Q: The target is the Activator of Hsp90 ATPase 1 family protein from Bacteroidota: MVFSVINCNLSIRGNYMKLVEISAKINAPIEKVWKFWNDTEHVKKWNKASPNWHTPHAENDLRENGGFNIIMEAKDKSFSFDFSGRYTKVICQKEIAFTLGDQRKVDIIFNDKGDHIEIIETFEAEQENPIEMQQKGWQSILNNFKKYVESH

The starting antibody Fv is: VH: QVQLVQSGAEVKKPGSSVKVSCKASGGTSAQIQDSWVRQAPGQGLEYLGYIDPKHLTSRYNQKFKGRVTITADKSTSTAYMELSSLRSEDTAVYYCARYRIQGFFPSPFKYWGQGTMVTVSS VL: DVVMTQSPLSLPVTLGQPASISCRSSQSLAFGDFAQDLYWFQQRPGQSPRRLIYKASYRDSGVPDRFSGSGSGTDFTLKISRVEAEDVGVYYCMQRLSLPFTFGQGTKLEIK

Modelled complex:
Amino acid sequence: MVFSVINCNLSIRGNYMKLVEISAKINAPIEKVWKFWNDTEHVKKWNKASPNWHTPHAENDLRENGGFNIIMEAKDKSFSFDFSGRYTKVICQKEIAFTLGDQRKVDIIFNDKGDHIEIIETFEAEQENPIEMQQKGWQSILNNFKKYVESH
Amino acid sequence: QVQLVQSGAEVKKPGSSVKVSCKASGGTSAQIQDSWVRQAPGQGLEYLGYIDPKHLTSRYNQKFKGRVTITADKSTSTAYMELSSLRSEDTAVYYCARYRIQGFFPSPFKYWGQGTMVTVSS
Amino acid sequence: DVVMTQSPLSLPVTLGQPASISCRSSQSLAFGDFAQDLYWFQQRPGQSPRRLIYKASYRDSGVPDRFSGSGSGTDFTLKISRVEAEDVGVYYCMQRLSLPFTFGQGTKLEIK
């Protein structure tokens, strides 16, 4: 497992954003990877942080300036999280970029290596949780995607 | 930085109700839940329930369902906990605590109010 | 309800010596394959609780590095490598995996 932290725009006083990078090697063709990443019925199945959570709702208008909205929820309904954003770049089978509701940027690169797809996801860290914990959580969801795509 | 300030101490008779307020300052735009916890004198911590101030939905510890009501006023950044049909064993310090959901991760009980002593005696 | 059991309930410690507090849950607190939904709080005399450790092993900002948390599944430990006078108080573990959220009984740490 590869973990990396990229420090960008560090500020002692102002807002600053640390970039966190995660990656996965996906043994599937780019067409399948792209479809499963973006199709809301697939998203509802792979996009979860733990077995105690599920994703009852997903909407995805996959285009520049389109929006997405994914509701993640604890199965006992003790809390829910609205994961939403607006696309700033959509390059078919190559790149997706968006801003989250709190204005944090996310960039996802799909590198077709011929015999596999390399997904590189870079996100701006939030200030509440330790960087390591955020990286592990985002990586776990990416790993769920890998398992899902490679088994279906 | 979030600061939580609670209403002052109260002395109540058995069978009455109490309503404790918790006002937040320095709030953020992240998803936040306001929780309530109590501590009887010399005892441990006991969870009462929470409210999601974005959707105004409340969930309660089943032990207190029917007696506890948790509400919020978004315009004043204030949450309220009301406990009815008071008994002597409800004598306790009542705390509000706040946690945020940021990204995929809840951050429970990071911020605590100063506590409100509620004494139930005849 | 998930039952949280702490031991010991009373912990007299010599100043400068290590301390260890155990917390056991009646069911696994695993959150996915990357976290444990277990939290530690310190309550100094006359004060509100203060979160020390979240997700079993992550220290909050401002918590001294002599505090550490560990464990997984149903067994968790809070350690203080060198107890200082300011560490006197009651320590609680808490689970947040399922409602109602529940606390351990508390461990009262005292300097002997």

A: All structures and binding effects discussed here are computed predictions, not experimental measurements.

Q: With each chain numbered sequentially, what does VH p.Phe105Leu in CDR-H3 do?

A: It ranks higher and becomes the incumbent. Phenylalanine lies against target Met133 and Gly137; leucine keeps Met133, gives up Gly137 and adds a backbone hydrogen bond to target Asn129. Elsewhere, VH His55 gains a hydrogen bond to target Asp82, while VH Tyr50 loses one to target Ser78. The smaller side chain may let the loop settle better against the target's helix.

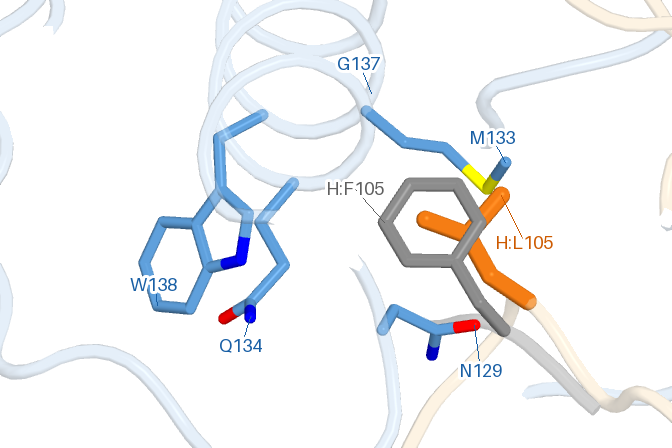
VH p.Phe105Leu, old side chain gray and new orange, with target residues including Asn129, Met133 and Gly137 in blue. In every panel, a dashed line is a polar contact in that particular model; only those that persist from model to model count as bonds in the text.

Q: What about VH p.Leu105Asn together with VL p.Phe101Ala in CDR-L3?

A: The variant ranks about level, so the incumbent stays. Asparagine only grazes target Met133, and alanine gives up the ring's contacts with target Ser78 and Phe79. A new hydrogen bond from VL Arg96 to target Ser78 may compensate, but the contacts don't fully explain the tie.

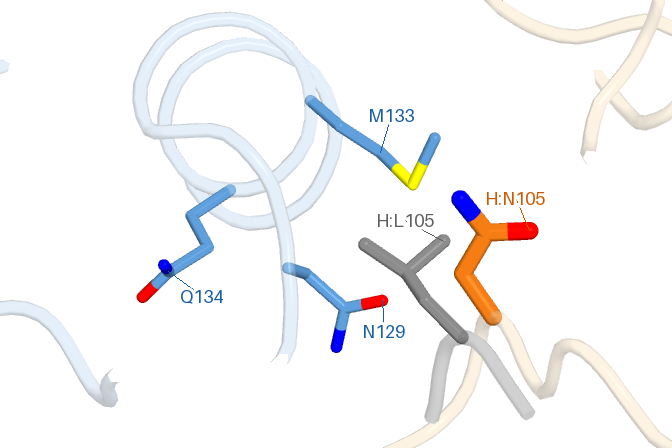
VH p.Leu105Asn beside target Asn129, Met133 and Gln134.

Q: How does VL p.Ser98Phe in CDR-L3 fare?

A: It is a predicted loss. Both residues merely brush target Asp76, so the contacts offer no clear cause. A bulky nonpolar ring may be ill suited beside that carboxylate.

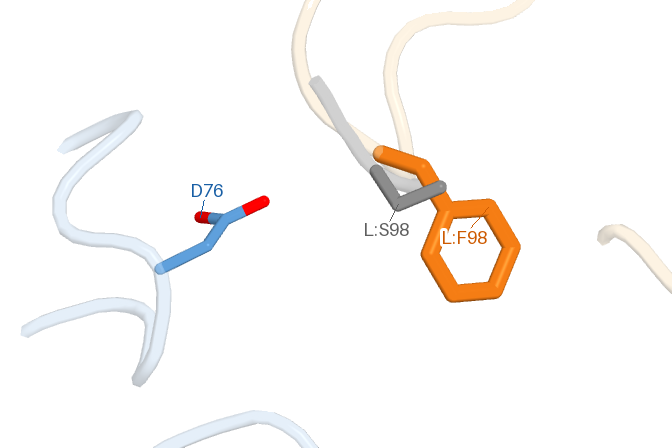
VL p.Ser98Phe near target Asp76.

Q: And VH p.Gly103Arg in CDR-H3?

A: The ranking is essentially unchanged, and glycine stays. Where glycine hardly reaches target Phe81, arginine hydrogen-bonds to target Asn47 and lies against Met72, Phe81, Phe83, Trp138 and Ile141. However, VH Phe104 loses target Trp138, and VH Lys110 loses its salt bridge to target Glu128. Those losses may cancel the additions.

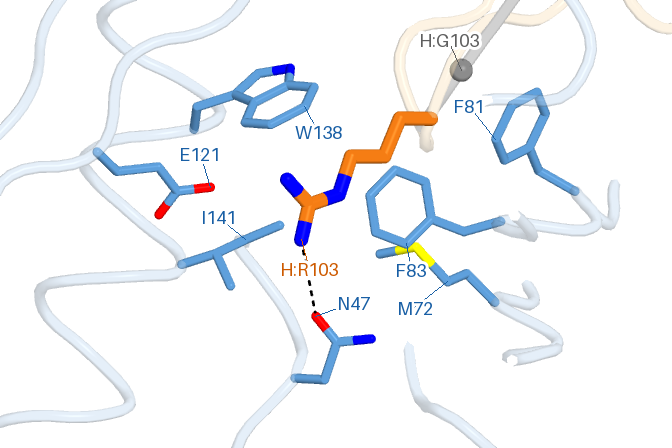
VH p.Gly103Arg among target residues including Asn47, Phe81 and Trp138.

Q: What happens with VH p.Leu105Arg?

A: It ranks lower than the incumbent. Arginine rests against target Trp53, abandoning leucine's contacts with target Asn129 and Met133. A long, charged side chain seems a poor match for the spot beside that methionine.

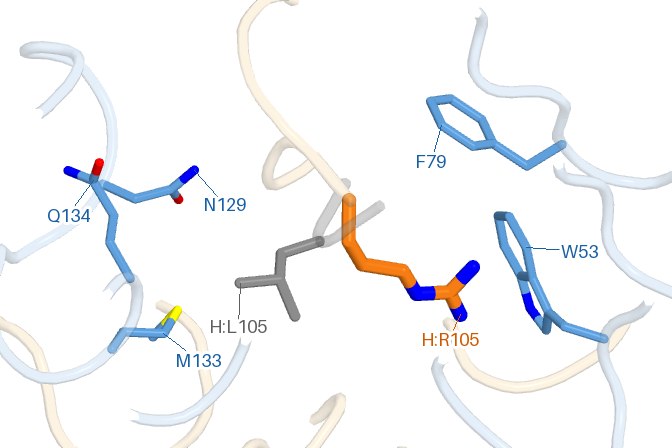
VH p.Leu105Arg with target residues including Trp53, Asn129 and Met133.

Q: What comes of VL p.Phe31Thr in CDR-L1?

A: A large predicted loss. The phenylalanine sits against target Ser50 and Trp53, and small, polar threonine probably cannot replace that broad surface. This remains an inference, since the variant cannot be placed reliably on the target.

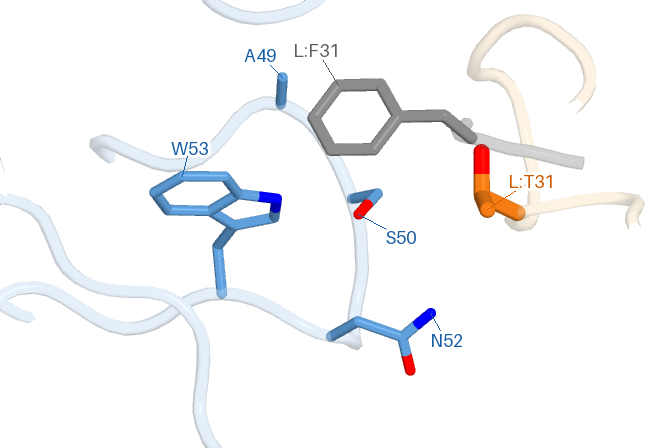
VL p.Phe31Thr with target Ala49, Ser50, Asn52 and Trp53.

Q: Suppose VH p.Leu105Ser is paired with VL p.Leu97Tyr in CDR-L3?

A: That variant ranks far lower. In the incumbent, VH Leu105 engages target Asn129 and Met133, while VL Leu97 skims target Asn52 and Asp76. The new complex is too uncertain to read contacts from. Shrinking VH 105 may hurt, but the blame cannot be assigned to either mutation alone.

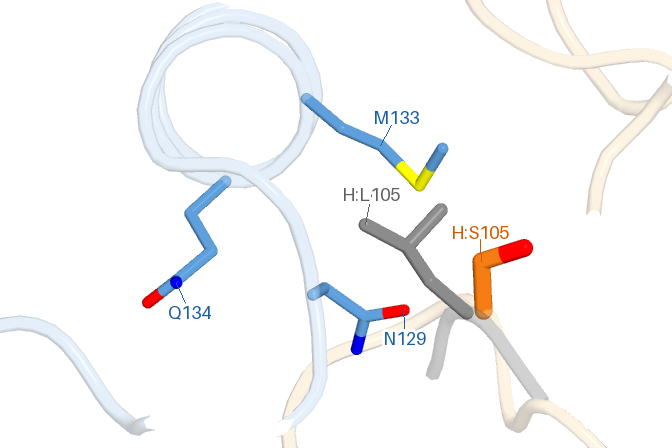
VH p.Leu105Ser with target Asn129, Met133 and Gln134.

Q: Where does VL p.Gly32His in CDR-L1 land?

A: It ranks lower. Histidine presses against target Ala49 and Ser50, which glycine only approaches, but VL Phe34 loses Ala49 and VH Pro106 loses target Trp53. The added ring may displace useful neighbors.

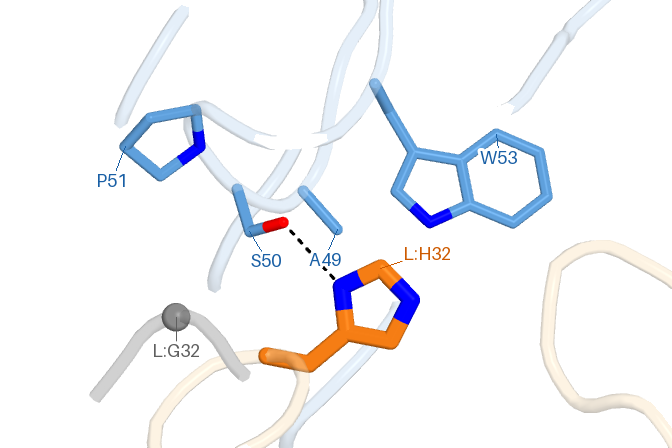
VL p.Gly32His beside target Ala49, Ser50, Pro51 and Trp53.

Q: What is the effect of VH p.Pro106Val in CDR-H3?

A: There is no clear predicted change, so proline remains. Proline contacts target Trp53 and Phe79, whereas valine keeps only Phe79. Another compact nonpolar residue apparently serves about as well.

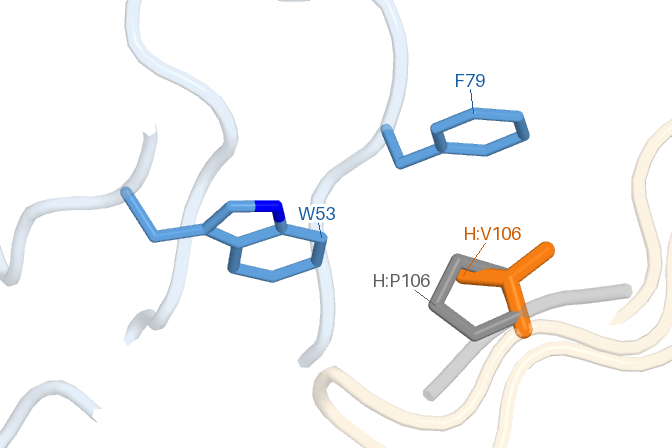
VH p.Pro106Val with target Trp53 and Phe79.

Q: How about VL p.Arg96Ala in CDR-L3?

A: This is a predicted gain, and it joins VH Leu105 in the incumbent. Arginine leans on target Phe79, which alanine scarcely reaches, and the VL Gly32 backbone gains a hydrogen bond to target Ser50. Removing a bulky charge from beside that aromatic ring may be worth more than the contact it made.

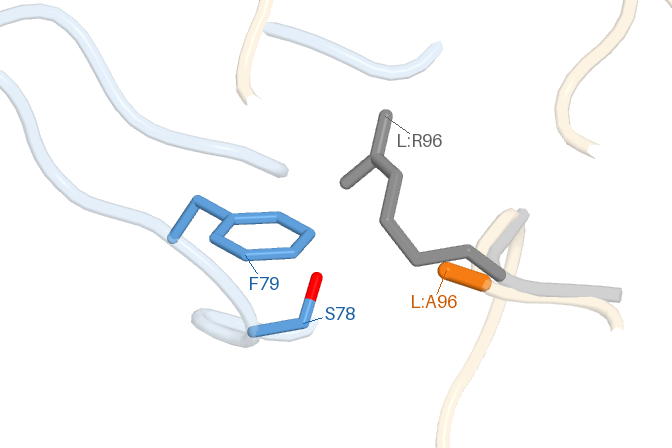
VL p.Arg96Ala near target Ser78 and Phe79.

Q: And VH p.Gly103Ala combined with VL p.Ser98Met?

A: The pair roughly ties with the incumbent and is not kept. Before and after, VH 103 has only a glancing contact with target Phe81, as does VL 98 with target Asp76. Neither larger side chain finds a substantial partner.

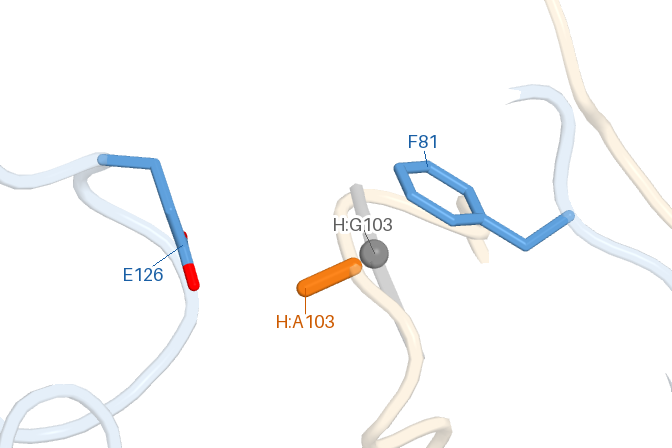
VH p.Gly103Ala near target Phe81 and Glu126.

Q: What does VL p.Ala30Ser in CDR-L1 do?

A: It ranks about the same, and alanine stays. Alanine just brushes target Asn52, and serine makes no lasting contact, which suggests a peripheral position.

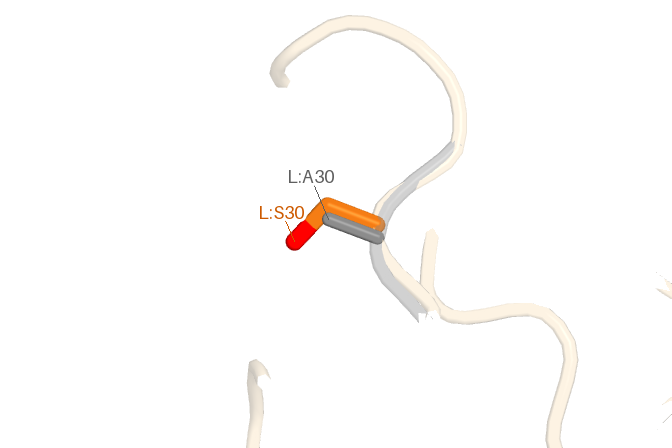
VL p.Ala30Ser, with no target residue close enough to draw.

Q: How does VH p.Leu105Gly compare?

A: It ranks far lower. Leucine's packing against target Met133 disappears with nothing in its place. VH Phe104 also loses target Trp53, and VH Gln33 its hydrogen bond to the target Ser78 backbone. Glycine probably leaves a gap and loosens the loop.

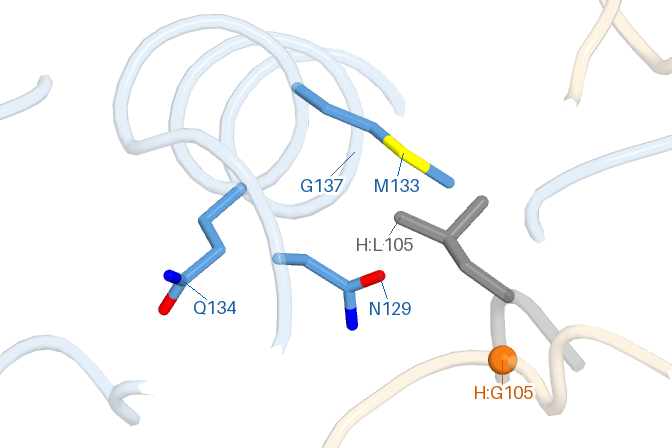
VH p.Leu105Gly with target Asn129, Met133, Gln134 and Gly137.

Q: What about VH p.Gly103Tyr?

A: The prediction is about neutral, leaving the incumbent in place. Like arginine, tyrosine hydrogen-bonds to target Asn47 and reaches the nonpolar cluster around target Phe81 and Trp138 that glycine hardly meets. Meanwhile VH Pro108 loses target Phe79. Extra contact here again brings no predicted advantage.

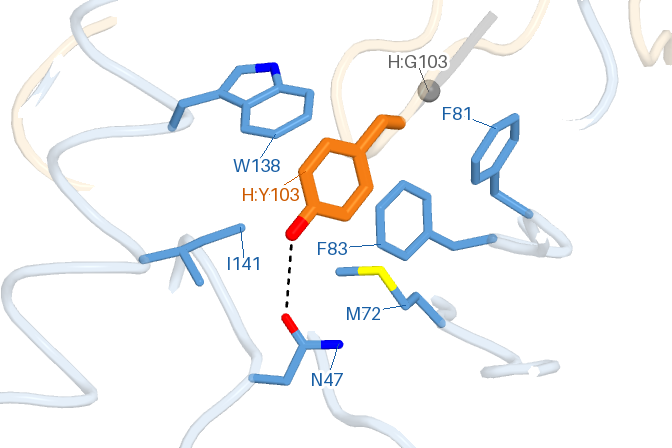
VH p.Gly103Tyr among target Asn47, Met72, Phe81, Phe83, Trp138 and Ile141.

Q: And VL p.Phe34Gln in CDR-L1?

A: The predicted loss is large. Phenylalanine spans target Ala49 and the helical residues Lys136, Gly137 and Ser140. Glutamine hydrogen-bonds to the Ala49 backbone and to Ser140, but packs against Ser140 alone, and VL Gly32 loses its bond to target Ser50. The new polar bonds apparently cannot make up for the ring's coverage.

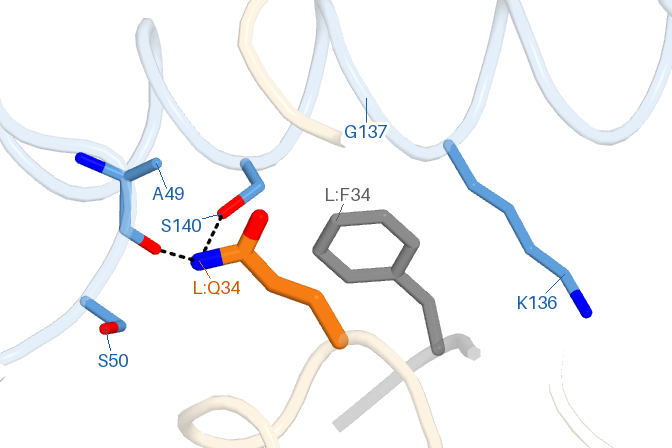
VL p.Phe34Gln beside target Ala49, Ser50, Lys136, Gly137 and Ser140.

Q: What happens with VH p.Arg100Leu plus VH p.Ser107Asn, both in CDR-H3?

A: The variant ranks higher and becomes the incumbent. Arginine's salt bridge to target Glu128 is gone, and leucine has no persistent target contact. Serine grazes target Asn129, while asparagine grazes both Glu128 and Asn129. These contacts don't explain the gain, and neither mutation can be credited separately.

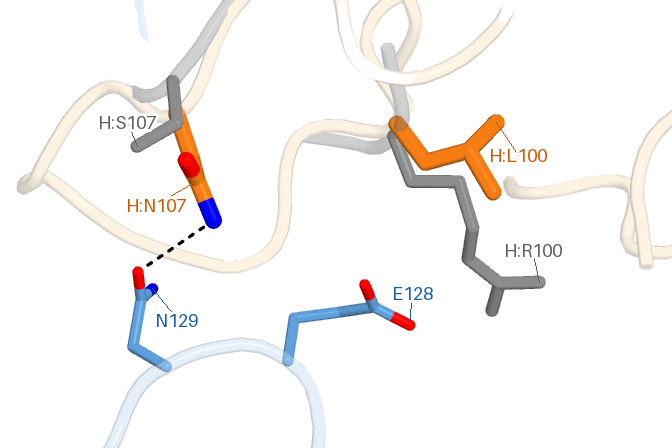
VH p.Arg100Leu and VH p.Ser107Asn near target Glu128 and Asn129.

Q: Which design ranks highest overall?

A: That incumbent, carrying VH p.Arg100Leu, VH p.Phe105Leu, VH p.Ser107Asn and VL p.Arg96Ala. It ranks far higher than the start, and its interface is predicted with confidence.

Its sequence is: VH: QVQLVQSGAEVKKPGSSVKVSCKASGGTSAQIQDSWVRQAPGQGLEYLGYIDPKHLTSRYNQKFKGRVTITADKSTSTAYMELSSLRSEDTAVYYCARYLIQGFLPNPFKYWGQGTMVTVSS VL: DVVMTQSPLSLPVTLGQPASISCRSSQSLAFGDFAQDLYWFQQRPGQSPRRLIYKASYRDSGVPDRFSGSGSGTDFTLKISRVEAEDVGVYYCMQALSLPFTFGQGTKLEIK

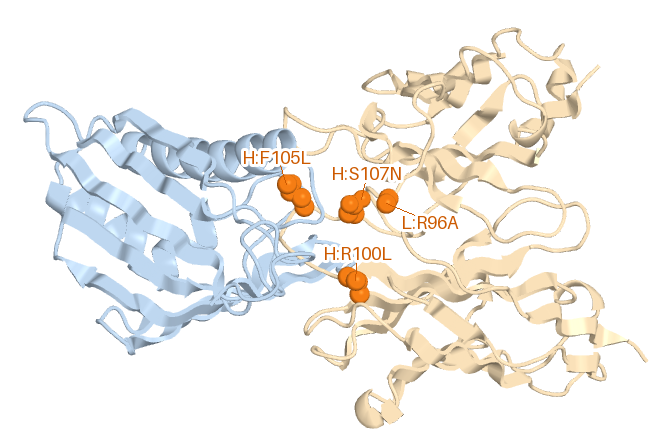
The whole final complex, target pale blue and binder pale orange, with side chains that differ from the start as orange spheres.

Q: What does this target want from a binder?

A: The predictions favor aromatic rings at VL 31, against target Ser50 and Trp53, and at VL 34, across target Ala49 and the helix around Gly137. At VH 105 they favor a medium-sized side chain, with leucine covering target Met133. Phenylalanine, arginine and especially glycine rank lower, while similarly sized asparagine ties within a double mutant. Beside target Phe79, they prefer alanine to arginine at VL 96, and they favor VH Leu100 and Asn107 as a pair.

The modelled interface also rests on VH Phe104 against target Met72, Trp138 and Ile141, and on salt bridges from VH Lys54 and Lys110 to target Asp82 and Glu128 respectively, though no variant tests those positions.

The predictions argue against replacing the CDR-L1 rings with polar side chains, or adding rings at VL 32 or VL 98. Bulk at VH 103 is tolerated but unrewarded, so they favor preserving well-fitted packing over simply adding contacts.